Mutating a minibinder against a Streptomyces single-stranded DNA-binding protein

The starting design is a 92-residue minibinder that lays its first and third helices across strands and loops of its target, a single-stranded DNA-binding protein from Streptomyces. All structures here are predicted, and the binding outcomes are computed from them rather than measured.

Target sequence: MNETVVTLVGHVATQIDYRETPNGPAARFRFAVRPRFYDRQKEAWTDGATSFYTVWARRSLAANLAASVSVGEPLVLHGRLRVRDEQGEGQRWVSAEIDVLAAGHDLSRGTAAFRRVATVGAPLTEAQKGSVV

Starting binder sequence: GDDDADGAASAADDAFFKQFPAEEFGEGKKPSDADWKKFLKSDYFKAMFIMIAEDYESKEEAVNALEKLMKRQGVKGASRKELEKKYDEFLQ

In the binder's first helix, Ala12 rests on target residues Asp47 to Ala49, Asp13 forms a salt bridge with target Arg34, and Phe16 and Gln19 lie against target Phe52. In the third helix, Asp43, Tyr44, Lys46, Ala47, Ile50 and Met51 cover a surface that includes target His11, Ala13, Thr14, Phe52, Val71 and Gly72. Binder Glu54 and Asp55 both pair with target Arg109. Each trial mutates the best design so far, called the parent sequence.

How does the binder fare with phenylalanine in place of Ile52 and proline in place of Ala78? It is predicted to bind much as the parent does, and neither mutation is kept. Either side chain at position 52, in the third helix, only grazes target Arg34, and loop position 78 makes no lasting contact. The pose shifts, trading some first-helix contacts for others.

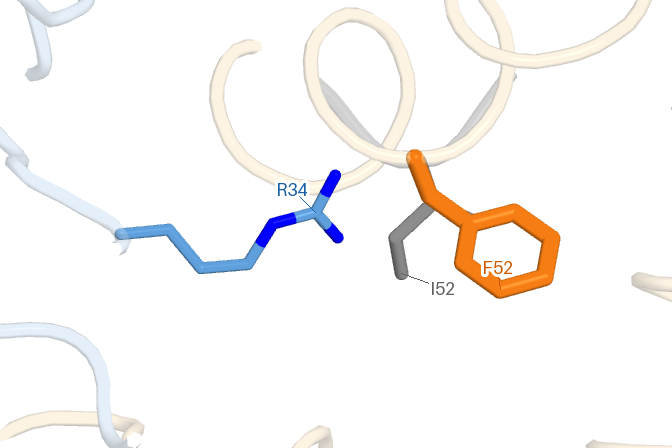
Phenylalanine in place of Ile52 near target Arg34, with the old side chain gray, the new one orange and the target blue. Here and below, any dashes link polar atoms that lie close in one sampled model; the text counts only contacts that most of the models share.

Do alanines in place of Phe16 and Ile50 make the binder stick better? No, predicted binding is far worse, so the parent stays. The original side chains rest on target Phe52 and Gly72 respectively, while the variant cannot be placed reliably. Trimming nonpolar surface from both helices may be the cause, though the two effects cannot be separated.

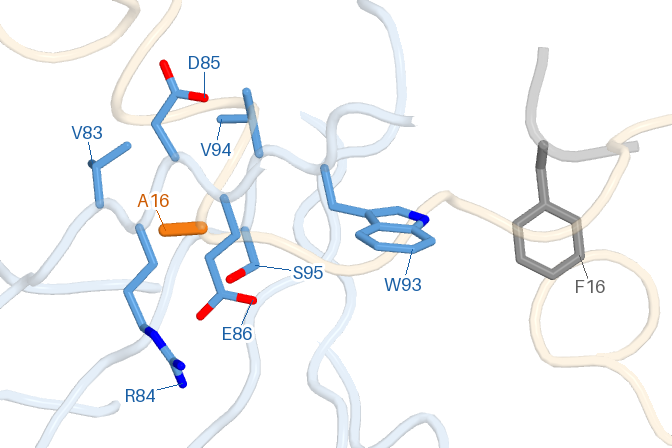
Alanine in place of Phe16, overlaid on the parent's pose, with target Val83 to Glu86 and Trp93 to Ser95.

Would you agree that arginine in place of Ala15 makes a better binder? The prediction rates it about equal, and the parent is retained. Neither residue at this first-helix position keeps a steady hold on the target, although the pose moves and binder Ala12 leaves target Gly48.

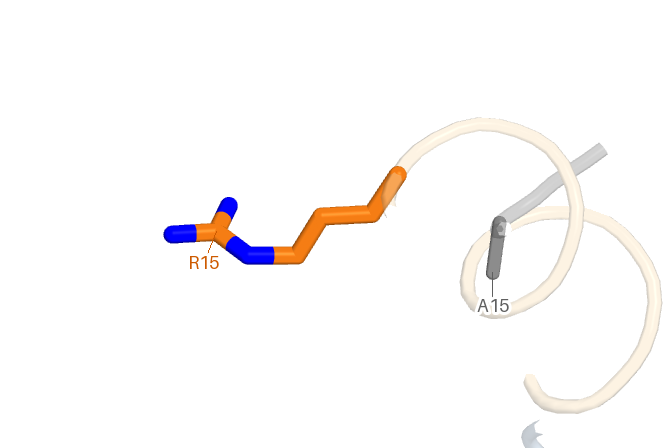
Arginine in place of Ala15, with no target residue near enough to show.

Is leucine in place of Ile52 bad news for binding? It is predicted to be neither good nor bad, and it is not adopted. Like isoleucine and phenylalanine, leucine merely brushes target Arg34, which suggests that this position lies at the margin of the interface.

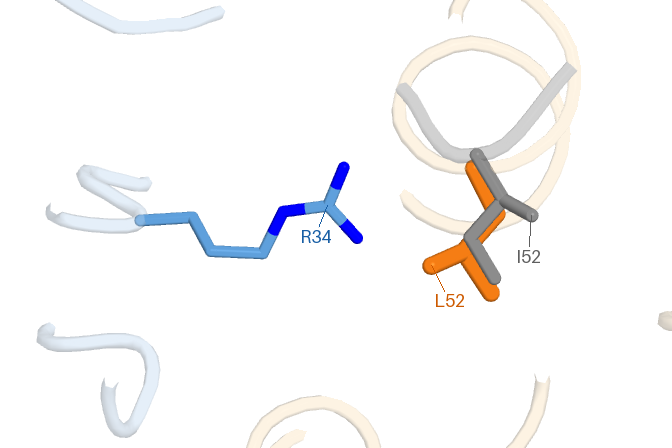
Leucine in place of Ile52, beside target Arg34.

Does the binder hold on more tightly with lysine in place of Asp43 and glutamate in place of Asp55? Seemingly not; its predicted grip loosens greatly, and the parent stands. Binder Asp43 touches target Thr14 and Val71 and hydrogen-bonds to the target's Gln15 backbone, while Asp55 pairs with target Arg34 and Arg109. The variant finds no dependable pose. Lysine cannot accept a hydrogen bond as aspartate can, and glutamate reaches farther, so either could be responsible.

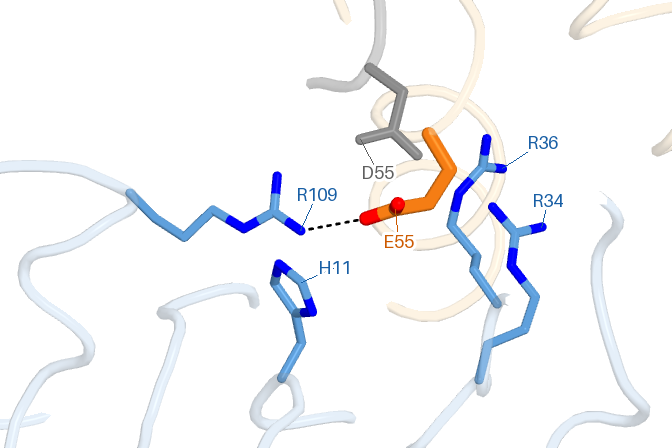
Glutamate in place of Asp55, with target His11, Arg34, Arg36 and Arg109.

Should leucine in place of Phe16 leave binding intact, or change it? It changes predicted binding much for the better, and this variant becomes the parent sequence. Phenylalanine lies against target Phe52, whereas leucine settles on target Arg34. Binder Gln19 gains a hydrogen bond to the backbone of target Thr50, and binder Glu23 reaches target Phe52, although Asp13 loses its salt bridge. A smaller side chain that is still nonpolar may let the first helix seat better.

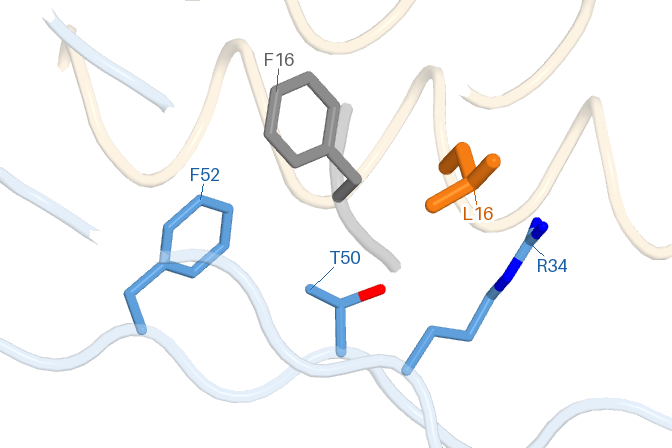
Leucine in place of Phe16, among target Arg34, Thr50 and Phe52.

How does a variant with lysine in place of Gln19 and tyrosine in place of Asp55 compare? It is predicted to bind far more weakly and is set aside. Lysine gives up glutamine's hydrogen bond to target Thr50 and finds no regular partner. Tyrosine leans on target Arg36 and Arg109 but, being uncharged, cannot replace aspartate's salt bridges. The pose also shifts, taking binder Leu16 off target Arg34.

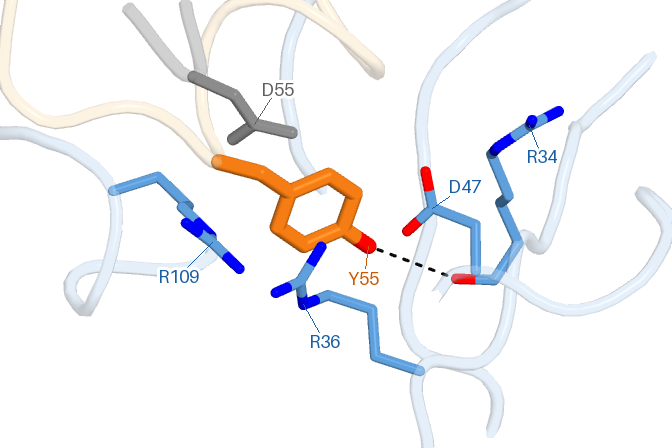
Tyrosine in place of Asp55, with target Arg34, Arg36, Asp47 and Arg109.

Do threonine in place of Tyr44 and glutamate in place of Asp55 help the binder stick? No, modelled binding is worse, and both are dropped. Tyrosine spans target Ala13, Thr14 and Phe52, while the shorter threonine only skims Ala13 and Thr14. Glutamate keeps the salt bridge to target Arg109 but not to Arg34, which pairs with binder Asp13 instead. Lost packing and altered charge pairing may both contribute.

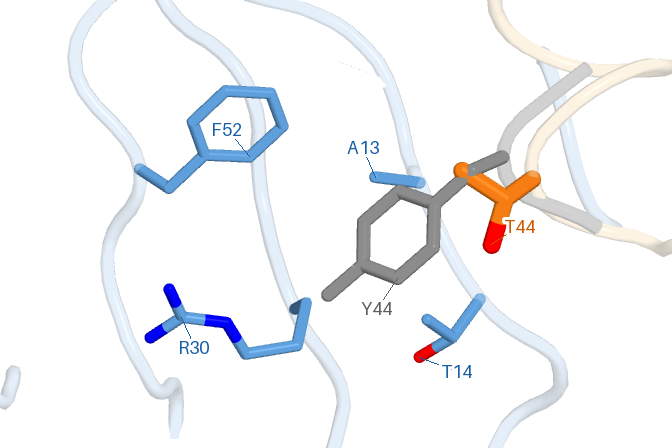
Threonine in place of Tyr44, with target Ala13, Thr14, Arg30 and Phe52.

Is it fair to claim that glutamate in place of Leu16, phenylalanine in place of Gln19 and glutamate in place of Asp43 improve the binder? No, it is predicted to bind far worse, so the parent remains. With no trustworthy pose, the new contacts are unknown. The mutations plausibly disturb leucine's packing on target Arg34 and the hydrogen bonds to the target backbone at Thr50 and Gln15.

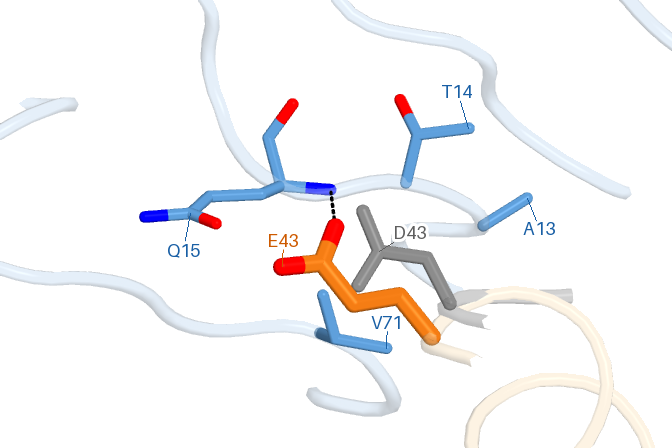
Glutamate in place of Asp43, with target Ala13, Thr14, Gln15 and Val71.

Are glutamate in place of Ala5 and arginine in place of Ala15 bad news? No, they are good news for predicted binding, and both enter the parent sequence. Neither first-helix alanine engages the target, nor does the new Glu5, but Arg15 hydrogen-bonds to the backbone of target Asp47 and lies against Ala49. The same arginine makes no difference in the starting design, so it may need the seating that comes with Leu16. A contribution from Glu5 cannot be excluded.

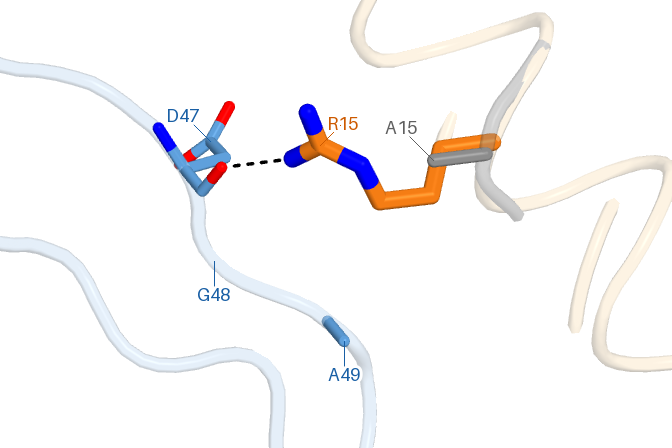
Arginine in place of Ala15, beside target Asp47, Gly48 and Ala49.

Does the grip tighten with serine in place of Ala12, valine in place of Pro21 and arginine in place of Lys85? Seemingly yes; computed binding improves, and all three are carried forward. Serine keeps alanine's backbone hydrogen bond to target Arg34, and its hydroxyl adds bonds to target Arg34 and Asp47. Binder Asp13 also regains its salt bridge. Position 21 in the first helix and position 85 in the fifth make no steady contact before or after, but could act indirectly, so serine cannot take sole credit.

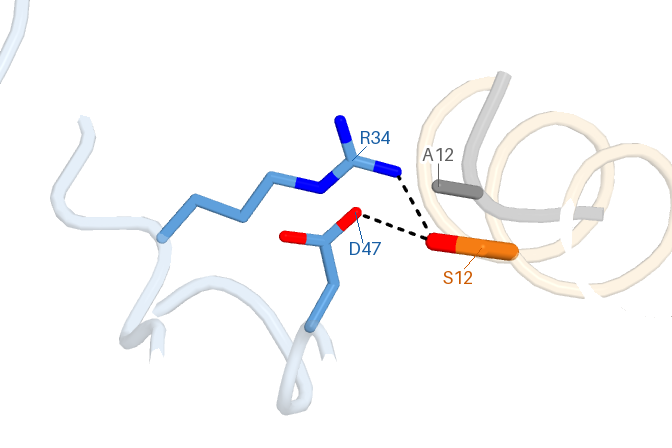
Serine in place of Ala12, with target Arg34 and Asp47.

Will tyrosine in place of Arg15 and glutamate in place of Phe20 preserve binding, or alter it? They alter predicted binding much for the worse and are discarded. Tyrosine still touches target Ala49 but lacks arginine's hydrogen bond to target Asp47, and binder Ser12 loses its bond there too. Glutamate, in the first helix, still meets target Phe52, but a charged group is probably a poor substitute for a ring against that aromatic surface.

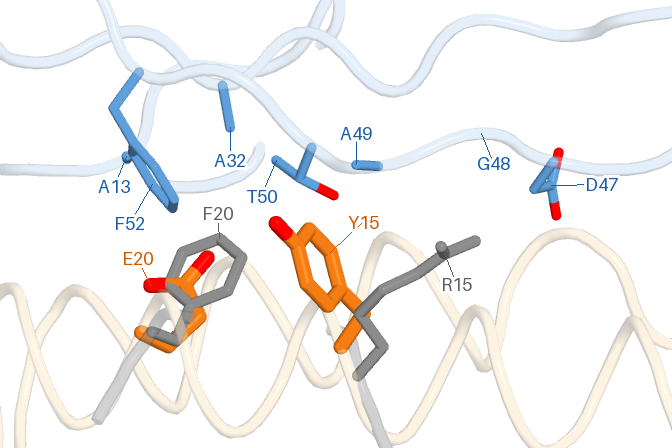
Tyrosine in place of Arg15 and glutamate in place of Phe20, with target residues including Asp47, Ala49 and Phe52.

How does the binder do with alanine in place of Ser12 and leucine in place of Asp13? It is expected to bind about as well as the parent, which stays. Serine's hydrogen bonds to target Arg34 and Asp47 disappear, as does aspartate's salt bridge to Arg34. Binder Asp55 picks up that arginine, perhaps compensating. The result casts doubt on serine's bonds as the source of the earlier gain.

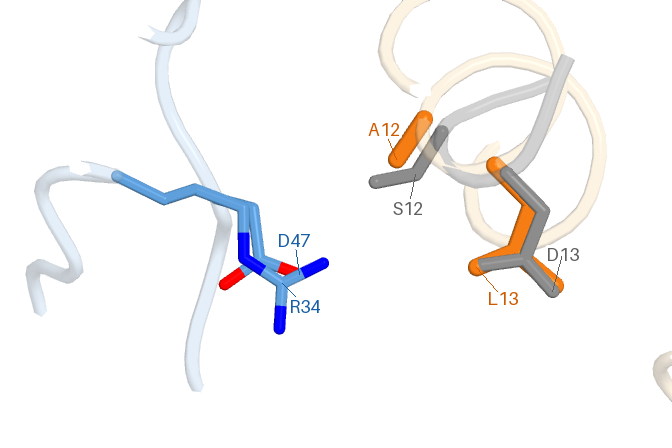
Alanine in place of Ser12 and leucine in place of Asp13, near target Arg34 and Asp47.

Does the binder stick better with leucine in place of Glu23, methionine in place of Tyr44 and tyrosine in place of Glu54? No, predicted binding falls sharply, and none is kept. Leucine stays on target Phe52 but forfeits the salt bridge to target Arg30. Methionine touches target Thr14, where Tyr44 also covers Ala13 and Arg30. The new Tyr54 lies against target His11, Pro74 and Arg109 without glutamate's hydrogen bond or salt bridge. Packing apparently does not make up for these losses.

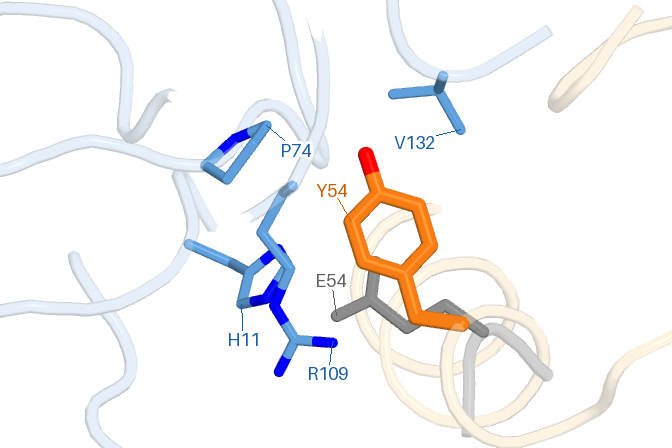
Tyrosine in place of Glu54, with target His11, Pro74, Arg109 and Val132.

Would you agree that threonine in place of Leu16 and tryptophan in place of Glu23 give a better binder? The prediction says it binds worse, leaving the parent unchanged. Threonine exchanges leucine's packing on target Arg34 and Thr50 for a hydrogen bond to Arg34, while binder Ser12 loses its bonds to that arginine. Tryptophan covers target Arg30 and Phe52 but cannot form glutamate's salt bridge. Either exchange could explain the decline.

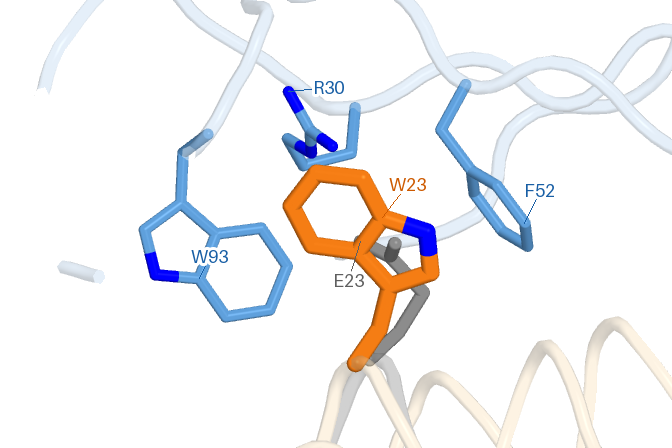
Tryptophan in place of Glu23, with target Arg30, Phe52 and Trp93.

Do isoleucine in place of Ala47 and tyrosine in place of Asp55 spell bad news? Yes, modelled binding is far weaker, and the parent is retained. Isoleucine extends beyond alanine's contact with target Ala13 to His11 and Gly72, but binder Asp43 and Lys46 come away from target Thr14 and Val71, possibly through crowding. Tyrosine loses the salt bridge to target Arg109 and scarcely reaches target Arg36 and Asp47.

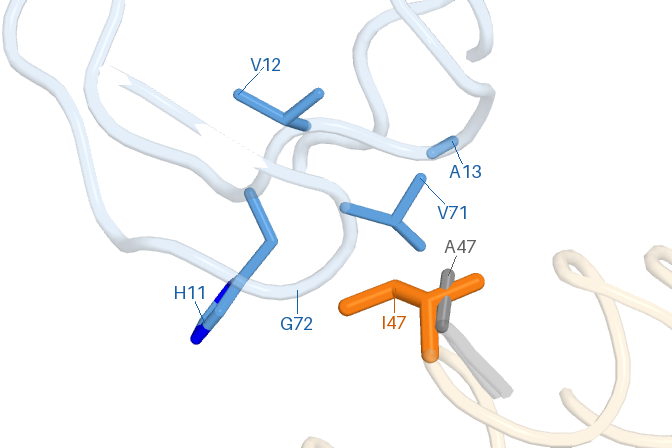
Isoleucine in place of Ala47, with target His11, Val12, Ala13, Val71 and Gly72.

The best design overall carries Glu5, Ser12, Arg15, Leu16, Val21 and Arg85. It is predicted to bind far better than the starting design, with a confidently modelled interface.

Final binder sequence: GDDDEDGAASASDDRLFKQFVAEEFGEGKKPSDADWKKFLKSDYFKAMFIMIAEDYESKEEAVNALEKLMKRQGVKGASRKELERKYDEFLQ

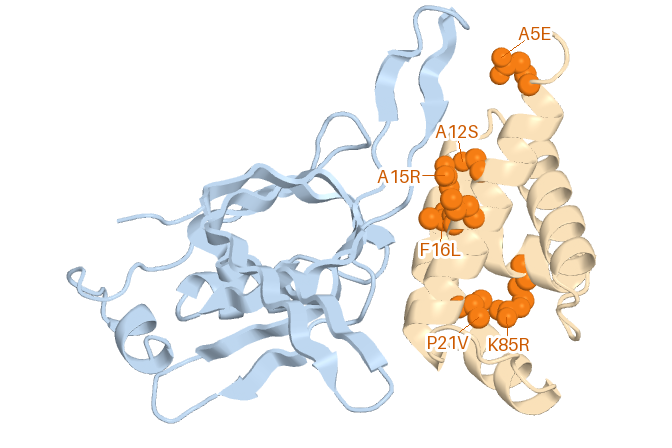
The final complex, with the target pale blue, the binder pale orange and side chains that differ from the start as orange spheres.

Against this target, the predictions favor two helices that combine nonpolar packing with acidic partners for the target's arginines. On the first helix, the clearest preference is for a medium-sized nonpolar side chain, Leu16, against target Arg34. The other preferences are less certain because they come from combined mutations. They point to hydrogen-bonding side chains, Arg15 and Gln19, for the target backbone at Asp47 and Thr50, an aromatic Phe20 against target Phe52, and an acidic Glu23 beside target Arg30. On the third helix, they favor a short Asp43 at the target's Gln15 backbone, a broad Tyr44 ring over target Ala13 and Thr14, a small Ala47, a nonpolar Ile50, and acidic Glu54 and Asp55 facing target Arg109.

Binder positions 12, 13, 52 and 78 appear to tolerate the substitutions tried. The predictions argue against a tiny or polar residue at binder position 16, removing the rings at 20 or 44, lengthening the side chains at 43 or 47, and trading the acids at 23, 54 or 55 for uncharged bulk.